Tuning an antibody against a DUF3848 protein

The target is a DUF3848 domain-containing protein from Agathobacter rectalis, possibly just one domain of it. The site is a helical surface where charged side chains surround a hydrophobic patch. The binder is an antibody Fv, numbered sequentially along each chain.

Target: MDENVIEIKKQVRKVIELLEQRIILEPNRPILKTLYDRYMKAEEIISSNEDISKIMISGGCRAYLDAFSDYMNPLLGEMDKAEKMLSNLKK

Starting antibody: VH: EVQLVESGGGLVKPGGSLKLSCAASGFSISDYDMSWVRQTPEKRLEWVATISEDGSETYYPDSVKGRFTISRDNAKNSLYLQMSSLRSEDTAMYYCARKNPGGFFGRQFRYWGQGTSVTVSS VL: EIVLTQSPALMAASPGEKVTITCSVSLSISPSSLFWYQQKSETSPKPWIYGASLLASGVPVRFSGSGSGTSYSLTISSMEAEDAATYYCQQVYTDDPTFGGGTKLEIK

Folding the sequences together gives this model.
């Protein structure tokens, strides 16, 4: 098993859990559901060994900051880690 | 595409045994918690068993605990339900189901097969 | 065991009517642990609503869900023929998930 694939799967699932917690608190914020759907799709792509170029999580941090101002929120940090891991796998 | 195909159902007498199989395709079952859910002739839905993605934990309702055993064979991408000491109230359509990762939202039965029928009758 | 009681067990609605189906839970649960499924004849159930109010992928926006504590509902703002189905609520608040008895919705 590729260690980098194992690590990005863990990071994507961590972001999914944080997005759930935020959606439970703010169920009427469409951007949170959009991000959640993207990360759920990313998890399926990784777990099915599909082409990782199909993963569409890039730009999520920017989309979050367009909608929210809590730039110290742990969710933003964990999304940033996931996006960086994906960028490194695509090199 | 995700597909779950159940098999092994049939007619069996009370007290008998039966083993159900579920063949998965389009994903690896090793990455997900898997479950069996049944639907009675009265159309009630009942959860029957769950096995964790690594196989280390299994869960059952009291109605089947001690009589049913869920297992998985990740190399064959297959899930099983061994049923013993069958009773008339176990008569149902048995569905294989996949859960998603995550917290509470991941506890939803996200994908279901088409079911295999089990009839327990004298 | 957490018991979910759905009401009504059977109902019919004409095209365009508002439909409300209820799910009463025997003890207070978090909305995050309340789900709805749609089942049509001779098919398996499909995820429909999760977390009490969030629509599953592909579910028409005429559907909505709401509720808290012991009282939850699924609403169709304007009935369509394709909405005829049986709807089930489910709780996952405990490790022992349970379902409501179902509401069969028919088109008039």
């Amino acid at each position: 098993m590729d260690e980098n694939v194992i690590e990005i799967k863990k990071q994507v699932r961590k972001v999914i859990e944080l997005l759930e917690q935020r959606i439970i608190l703010e169920p009427n914020r469409p951007i949170l559901k959009t991000l959640y759907d993207r990360y759920m799709k990313a998890e399926e792509i990784i777990s099915s060994n599909e082409d990782i170029s199909k993963i569409m999580i890039s730009g999520g941090c920017r989309a979050y900051l367009d909608a929210f101002s809590d730039y110290m929120n742990p969710l933003l940090g964990e999304m940033d880690k996931a996006e960086k891991m994906l960028s490194n796998l695509k090199k | 595409e995700v597909q779950l195909v159940e098999s092994g159902g049939g007619l069996v007498k009370p007290g008998g045994s039966l083993k159900l199989s579920c063949a998965a395709s389009g994903f690896s079952i090793s990455d997900y918690d898997m479950s069996w859910v049944r639907q009675t002739p009265e159309k009630r839905l009942e959860w029957v068993a769950t096995i964790s993605e690594d196989g280390s934990e299994t869960y059952y309702p009291d109605s089947v605990k001690g009589r049913f055993t869920i297992s998985r064979d990740n190399a064959k991408n297959s899930l099983y339900l061994q049923m013993s000491s069958l009773r008339s109230e176990d008569t149902a359509m048995y569905y294989c189901a996949r859960k998603n990762p995550g917290g509470f939202f991941g506890r939803q039965f996200r994908y279901w097969g088409q079911g295999t029928s089990v009839t327990v009758s004298s | 065991e957490i018991v979910l009681t759905q009401s009504p067990a059977l109902m019919a609605a004409s095209p365009g009517e508002k439909v409300t189906i209820t799910c009463s839970v025997s003890l207070s649960i978090s909305p995050s642990s309340l789900f709805w499924y749609q089942q049509k004849s001779e098919t398996s159930p499909k995820p429909w609503i999760y977390g009490a109010s969030l629509l599953a992928s592909g579910v028409p926006v005429r559907f909505s869900g709401s509720g808290s504590g012991t009282s939850y509902s699924l609403t169709i703002s304007s009935m369509e023929a394709e909405d005829a189905a049986t709807y089930y609520c489910q709780q996952v608040y405990t490790d022992d998930p349970t379902f409501g008895g179902g509401t069969k919705l028919e088109i008039k």

All structures and binding changes here are computed, with nothing measured in the lab. Each design adds mutations to the incumbent, the best design so far, and is compared with it.

1. Per the model, heavy-chain F105G with light-chain Y50G probably impairs recognition of the target severely. In the starting antibody, F105 rests against target E20, I23, I24 and Y36, while Y50 also leans on Y36. The variant has no reliable pose, plausibly because losing both rings strips away much of the hydrophobic contact.

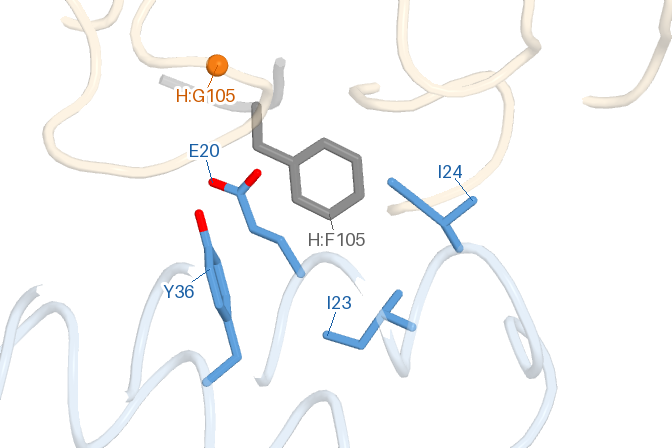
Heavy-chain F105G overlaid on the earlier pose by target E20, I23, I24 and Y36, with old side chains gray, new ones orange and target residues blue. The close-ups each come from a single predicted structure, whose polar contacts are dashed; the text follows the consensus of the predictions, so the two can differ.

2. For light-chain Y50W and L54S, predicted binding is much lower. Tryptophan keeps the contact with target Y36 and reaches I23, but serine gives up the leucine's hold on I23. Either the bulkier ring or the lost leucine could be responsible.

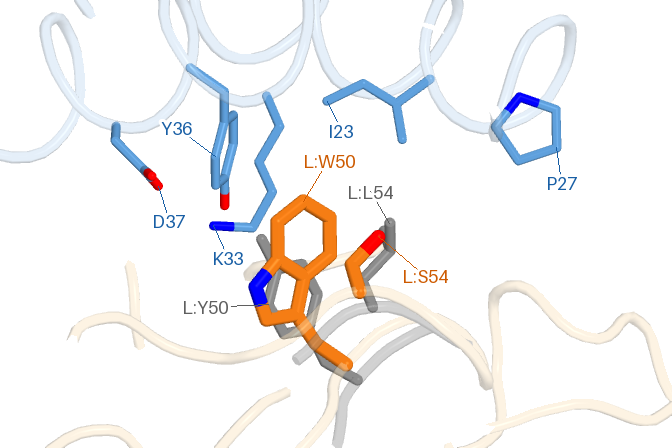
Light-chain Y50W and L54S near target I23, K33 and Y36.

3. On heavy-chain Y32D, the computed verdict is strongly detrimental. This CDR-H1 tyrosine hydrogen-bonds to target E43 and lies against E43 and S47. Aspartate instead pairs with target R13, and the pose shifts: heavy-chain E53 loses its own salt bridge to R13, and heavy-chain R98 comes close to that like charge. A new salt bridge seems poor compensation for the ring.

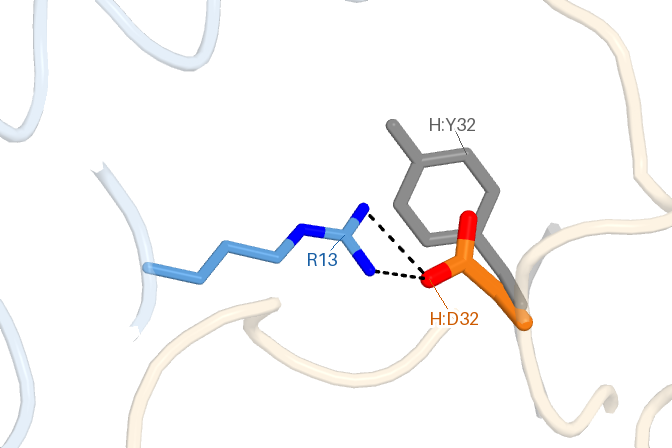
Heavy-chain Y32D by target R13, with the old binder overlaid on the new pose.

4. If heavy-chain F105Y, G106T and Y111V are engineered in, the target is expected to find a far looser partner. No dependable pose emerges. A hydroxyl may be unwelcome in F105's hydrophobic seat, threonine may crowd the loop near target E20, and valine cannot make Y111's hydrogen bond to target E44.

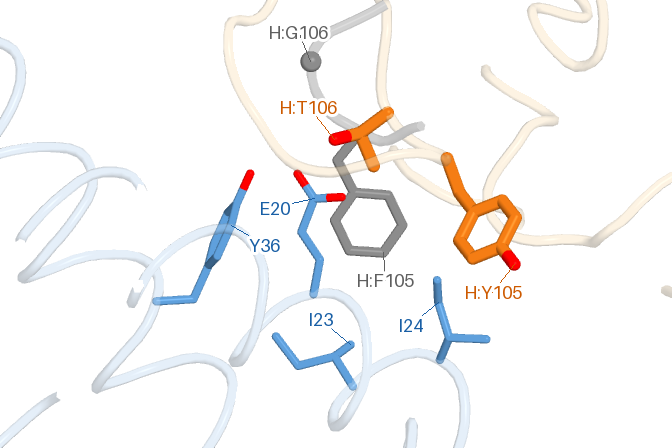
Heavy-chain F105Y and G106T overlaid on the earlier pose by target E20, I23, I24 and Y36.

5. Heavy-chain Y32N with N100V is flagged as probably far looser than the incumbent in the model. Y32's contacts with target E43 and S47 and N100's with M40 give way to an uncertain pose. Losing the tyrosine is a reasonable suspect after design 3, though valine may contribute.

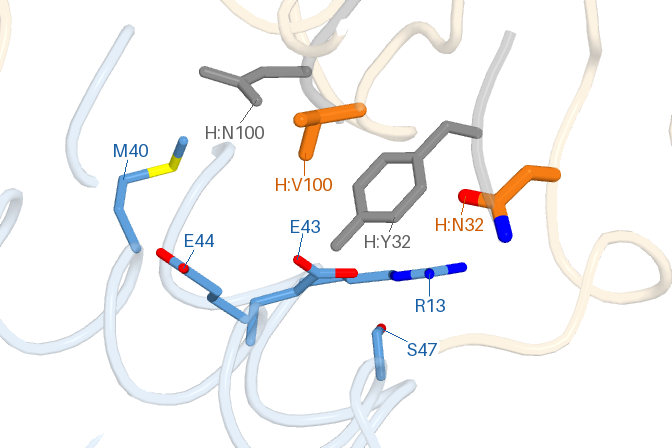
Heavy-chain Y32N and N100V near target M40, E43 and S47.

6. Predicted affinity following heavy-chain S28T and R110K plus light-chain L55K turns out higher. Where S28 only grazes target S47, threonine hydrogen-bonds to its backbone, and heavy-chain D31 gains a bond to S47 too. K110 brushes target E44, and K55 forms a backbone hydrogen bond with target K33. The credit cannot be divided, and all three enter the new incumbent.

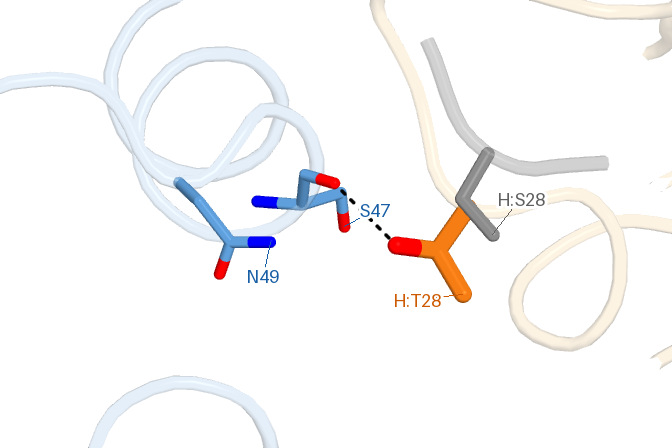
Heavy-chain S28T beside target S47 and N49.

7. Per the model, heavy-chain F104I probably enhances recognition of the target. Both residues make the same backbone hydrogen bond with target E20, so the contacts do not explain the gain. A smaller, branched side chain may simply suit this part of CDR-H3. The mutation is carried forward.

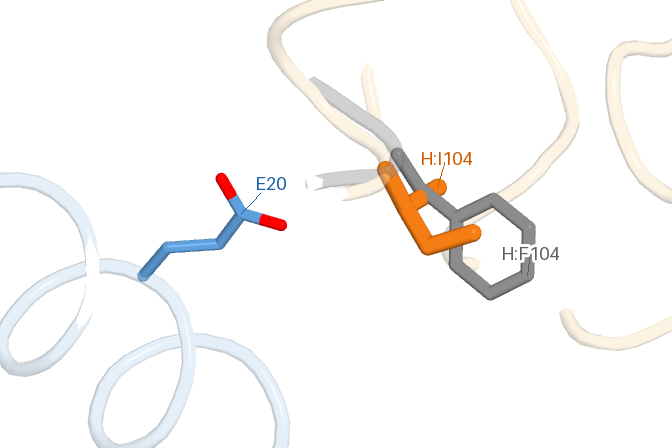
Heavy-chain F104I beside target E20.

8. For light-chain L54K, computed binding is sharply lower. The CDR-L2 leucine sits against target I23 and K33. Lysine keeps K33 and hydrogen-bonds to the backbone of target P27, but loses I23, while heavy-chain T28 and P101 also shed contacts. As with serine in design 2, a polar residue seems to serve I23 poorly.

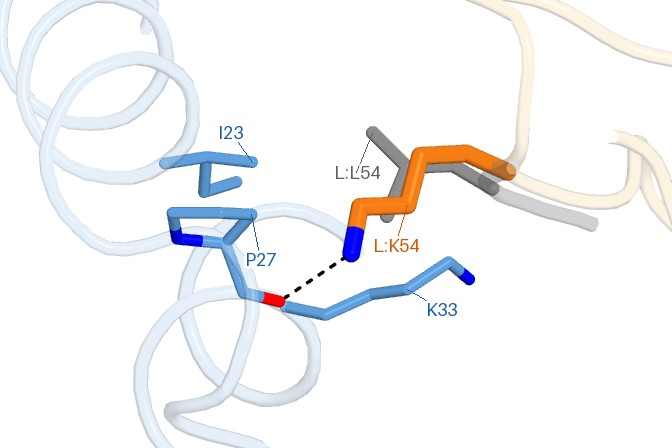
Light-chain L54K near target I23, P27 and K33.

9. On heavy-chain D33Y and I104T with light-chain K55L, the predicted verdict is detrimental. Position 33 makes no lasting contact either way, and the backbone bonds from 104 to target E20 and from 55 to target K33 survive. The losses lie elsewhere: heavy-chain E53's salt bridge with R13 and light-chain Y50's contact with K33. No single mutation can be blamed.

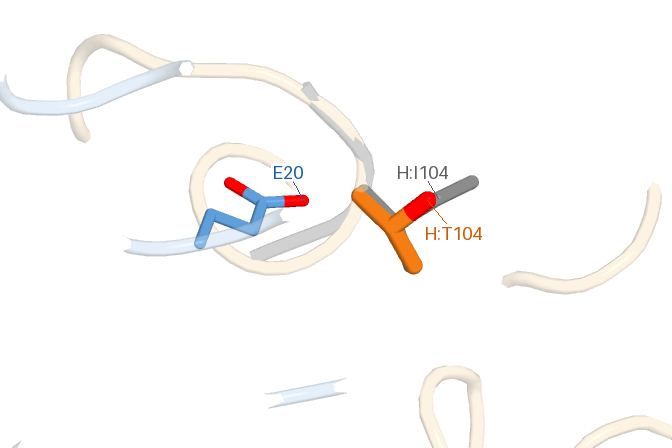
Heavy-chain I104T beside target E20.

10. If heavy-chain P101R and G102D go in, the target is expected to find a much looser partner. P101 nestles among target R13, M40 and E43, and G102 skims I16, E17 and E20. The model cannot place the variant with confidence. Arginine near R13 and aspartate near the glutamates could both meet repulsion, and the loop may lose its shape.

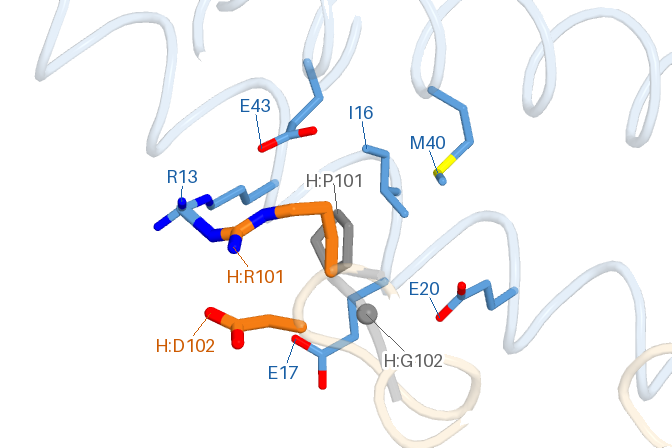
Heavy-chain P101R and G102D among target R13, E17, E20, M40 and E43.

11. Heavy-chain N100G and G103L with light-chain D96P are flagged as probably indistinguishable from the incumbent in predicted binding. Glycine gives up target M40, while L103 keeps the backbone bond to E20 and settles against E17. Heavy-chain I104 gains contact with E20 and I24, and light-chain 96 stays off the target. Gains and losses may cancel, and the incumbent stays.

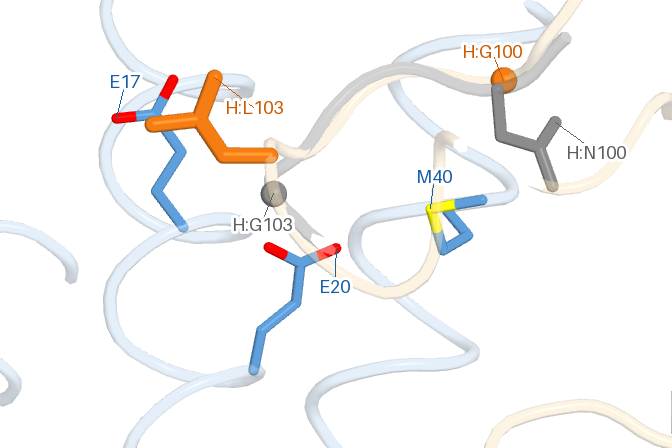
Heavy-chain G103L and N100G near target E17, E20 and M40.

12. Modelled affinity following heavy-chain F27Y turns out about unchanged. Either ring only grazes target S47 and S48, so the added hydroxyl appears to have little to do. The mutation is not kept.

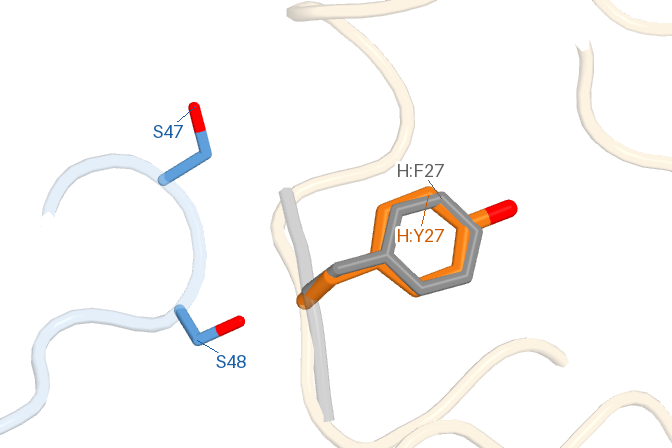
Heavy-chain F27Y beside target S47 and S48.

13. Per the model, heavy-chain G103V, I104P and F105Q probably impair recognition badly. All three original residues make backbone hydrogen bonds with target E20, and the variant finds no trustworthy pose. Proline has no amide hydrogen to donate, and glutamine is a polar substitute for the ring against target I23 and Y36. Either could undo this stretch, as could the valine.

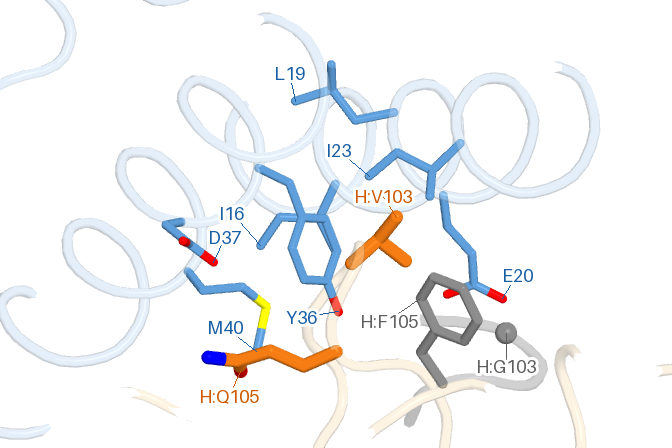
Heavy-chain F105Q and G103V overlaid on the earlier pose by target E20, I23 and Y36.

14. For heavy-chain N100G and G103S, predicted binding is higher. Position 100 again lets go of target M40. Serine keeps the backbone bond to E20 and adds side-chain and backbone hydrogen bonds with E17. Heavy-chain I104 now lies against target E20, Q21 and I24, while F105 leaves I24. Serine may suit this acidic edge better than the leucine of design 11, though that design also carries D96P. Both mutations join the incumbent.

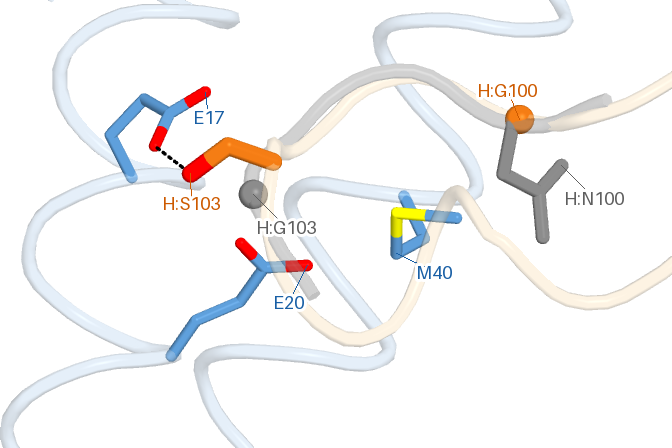
Heavy-chain G103S and N100G near target E17, E20 and M40.

15. On heavy-chain G26A and S103R, the computed verdict is inconsequential. Alanine preserves the backbone bond to target S48. Arginine keeps the bond to E20 but trades hydrogen bonds with E17 for simple contact, so those bonds may be replaceable. Neither mutation is adopted.

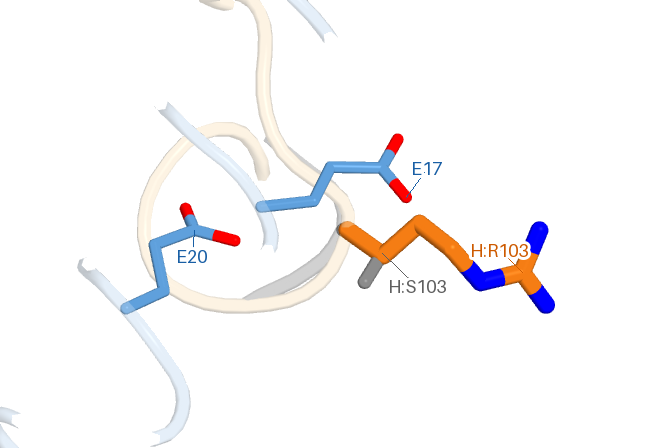
Heavy-chain S103R beside target E17 and E20.

Design 14 is the overall best, predicted to bind far better than the start and with a confidently modelled interface. It carries heavy-chain S28T, N100G, G103S, F104I and R110K, plus light-chain L55K.

Final antibody: VH: EVQLVESGGGLVKPGGSLKLSCAASGFTISDYDMSWVRQTPEKRLEWVATISEDGSETYYPDSVKGRFTISRDNAKNSLYLQMSSLRSEDTAMYYCARKGPGSIFGRQFKYWGQGTSVTVSS VL: EIVLTQSPALMAASPGEKVTITCSVSLSISPSSLFWYQQKSETSPKPWIYGASLKASGVPVRFSGSGSGTSYSLTISSMEAEDAATYYCQQVYTDDPTFGGGTKLEIK

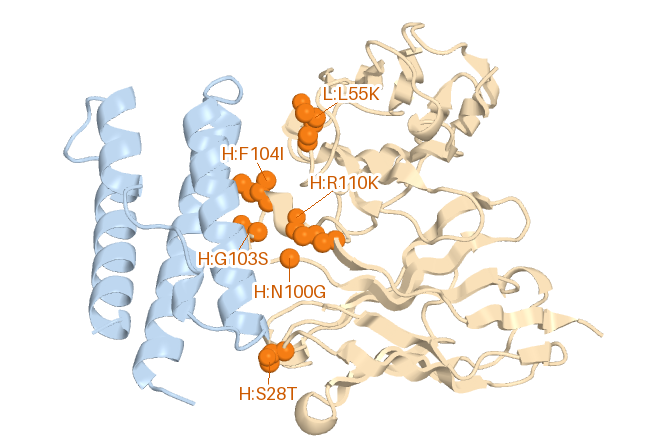
The final complex, with the target pale blue, the binder pale orange and side chains changed from the start as orange spheres.

The predictions favor hydrophobic cover for target I23, I24 and Y36, supplied by heavy-chain I104 and F105 and light-chain Y50 and L54. They favor a CDR-H3 with proline at 101, glycine at 102 and a backbone free to hydrogen-bond with target E20 from 103 through 105. Position 103 tolerates varied side chains, with serine in the best design.

Around that core, the favored heavy chain offers Y32 to target E43 and S47, T28 to S47, acidic D31 and E53 to K9 and R13, and R98 and Y111 to E44. The predictions argue against replacing heavy-chain Y32 with a small polar residue or light-chain L54 with lysine. With less certainty, since these mutations come in groups, they also discourage replacing heavy-chain F105 or putting charges at 101 and 102.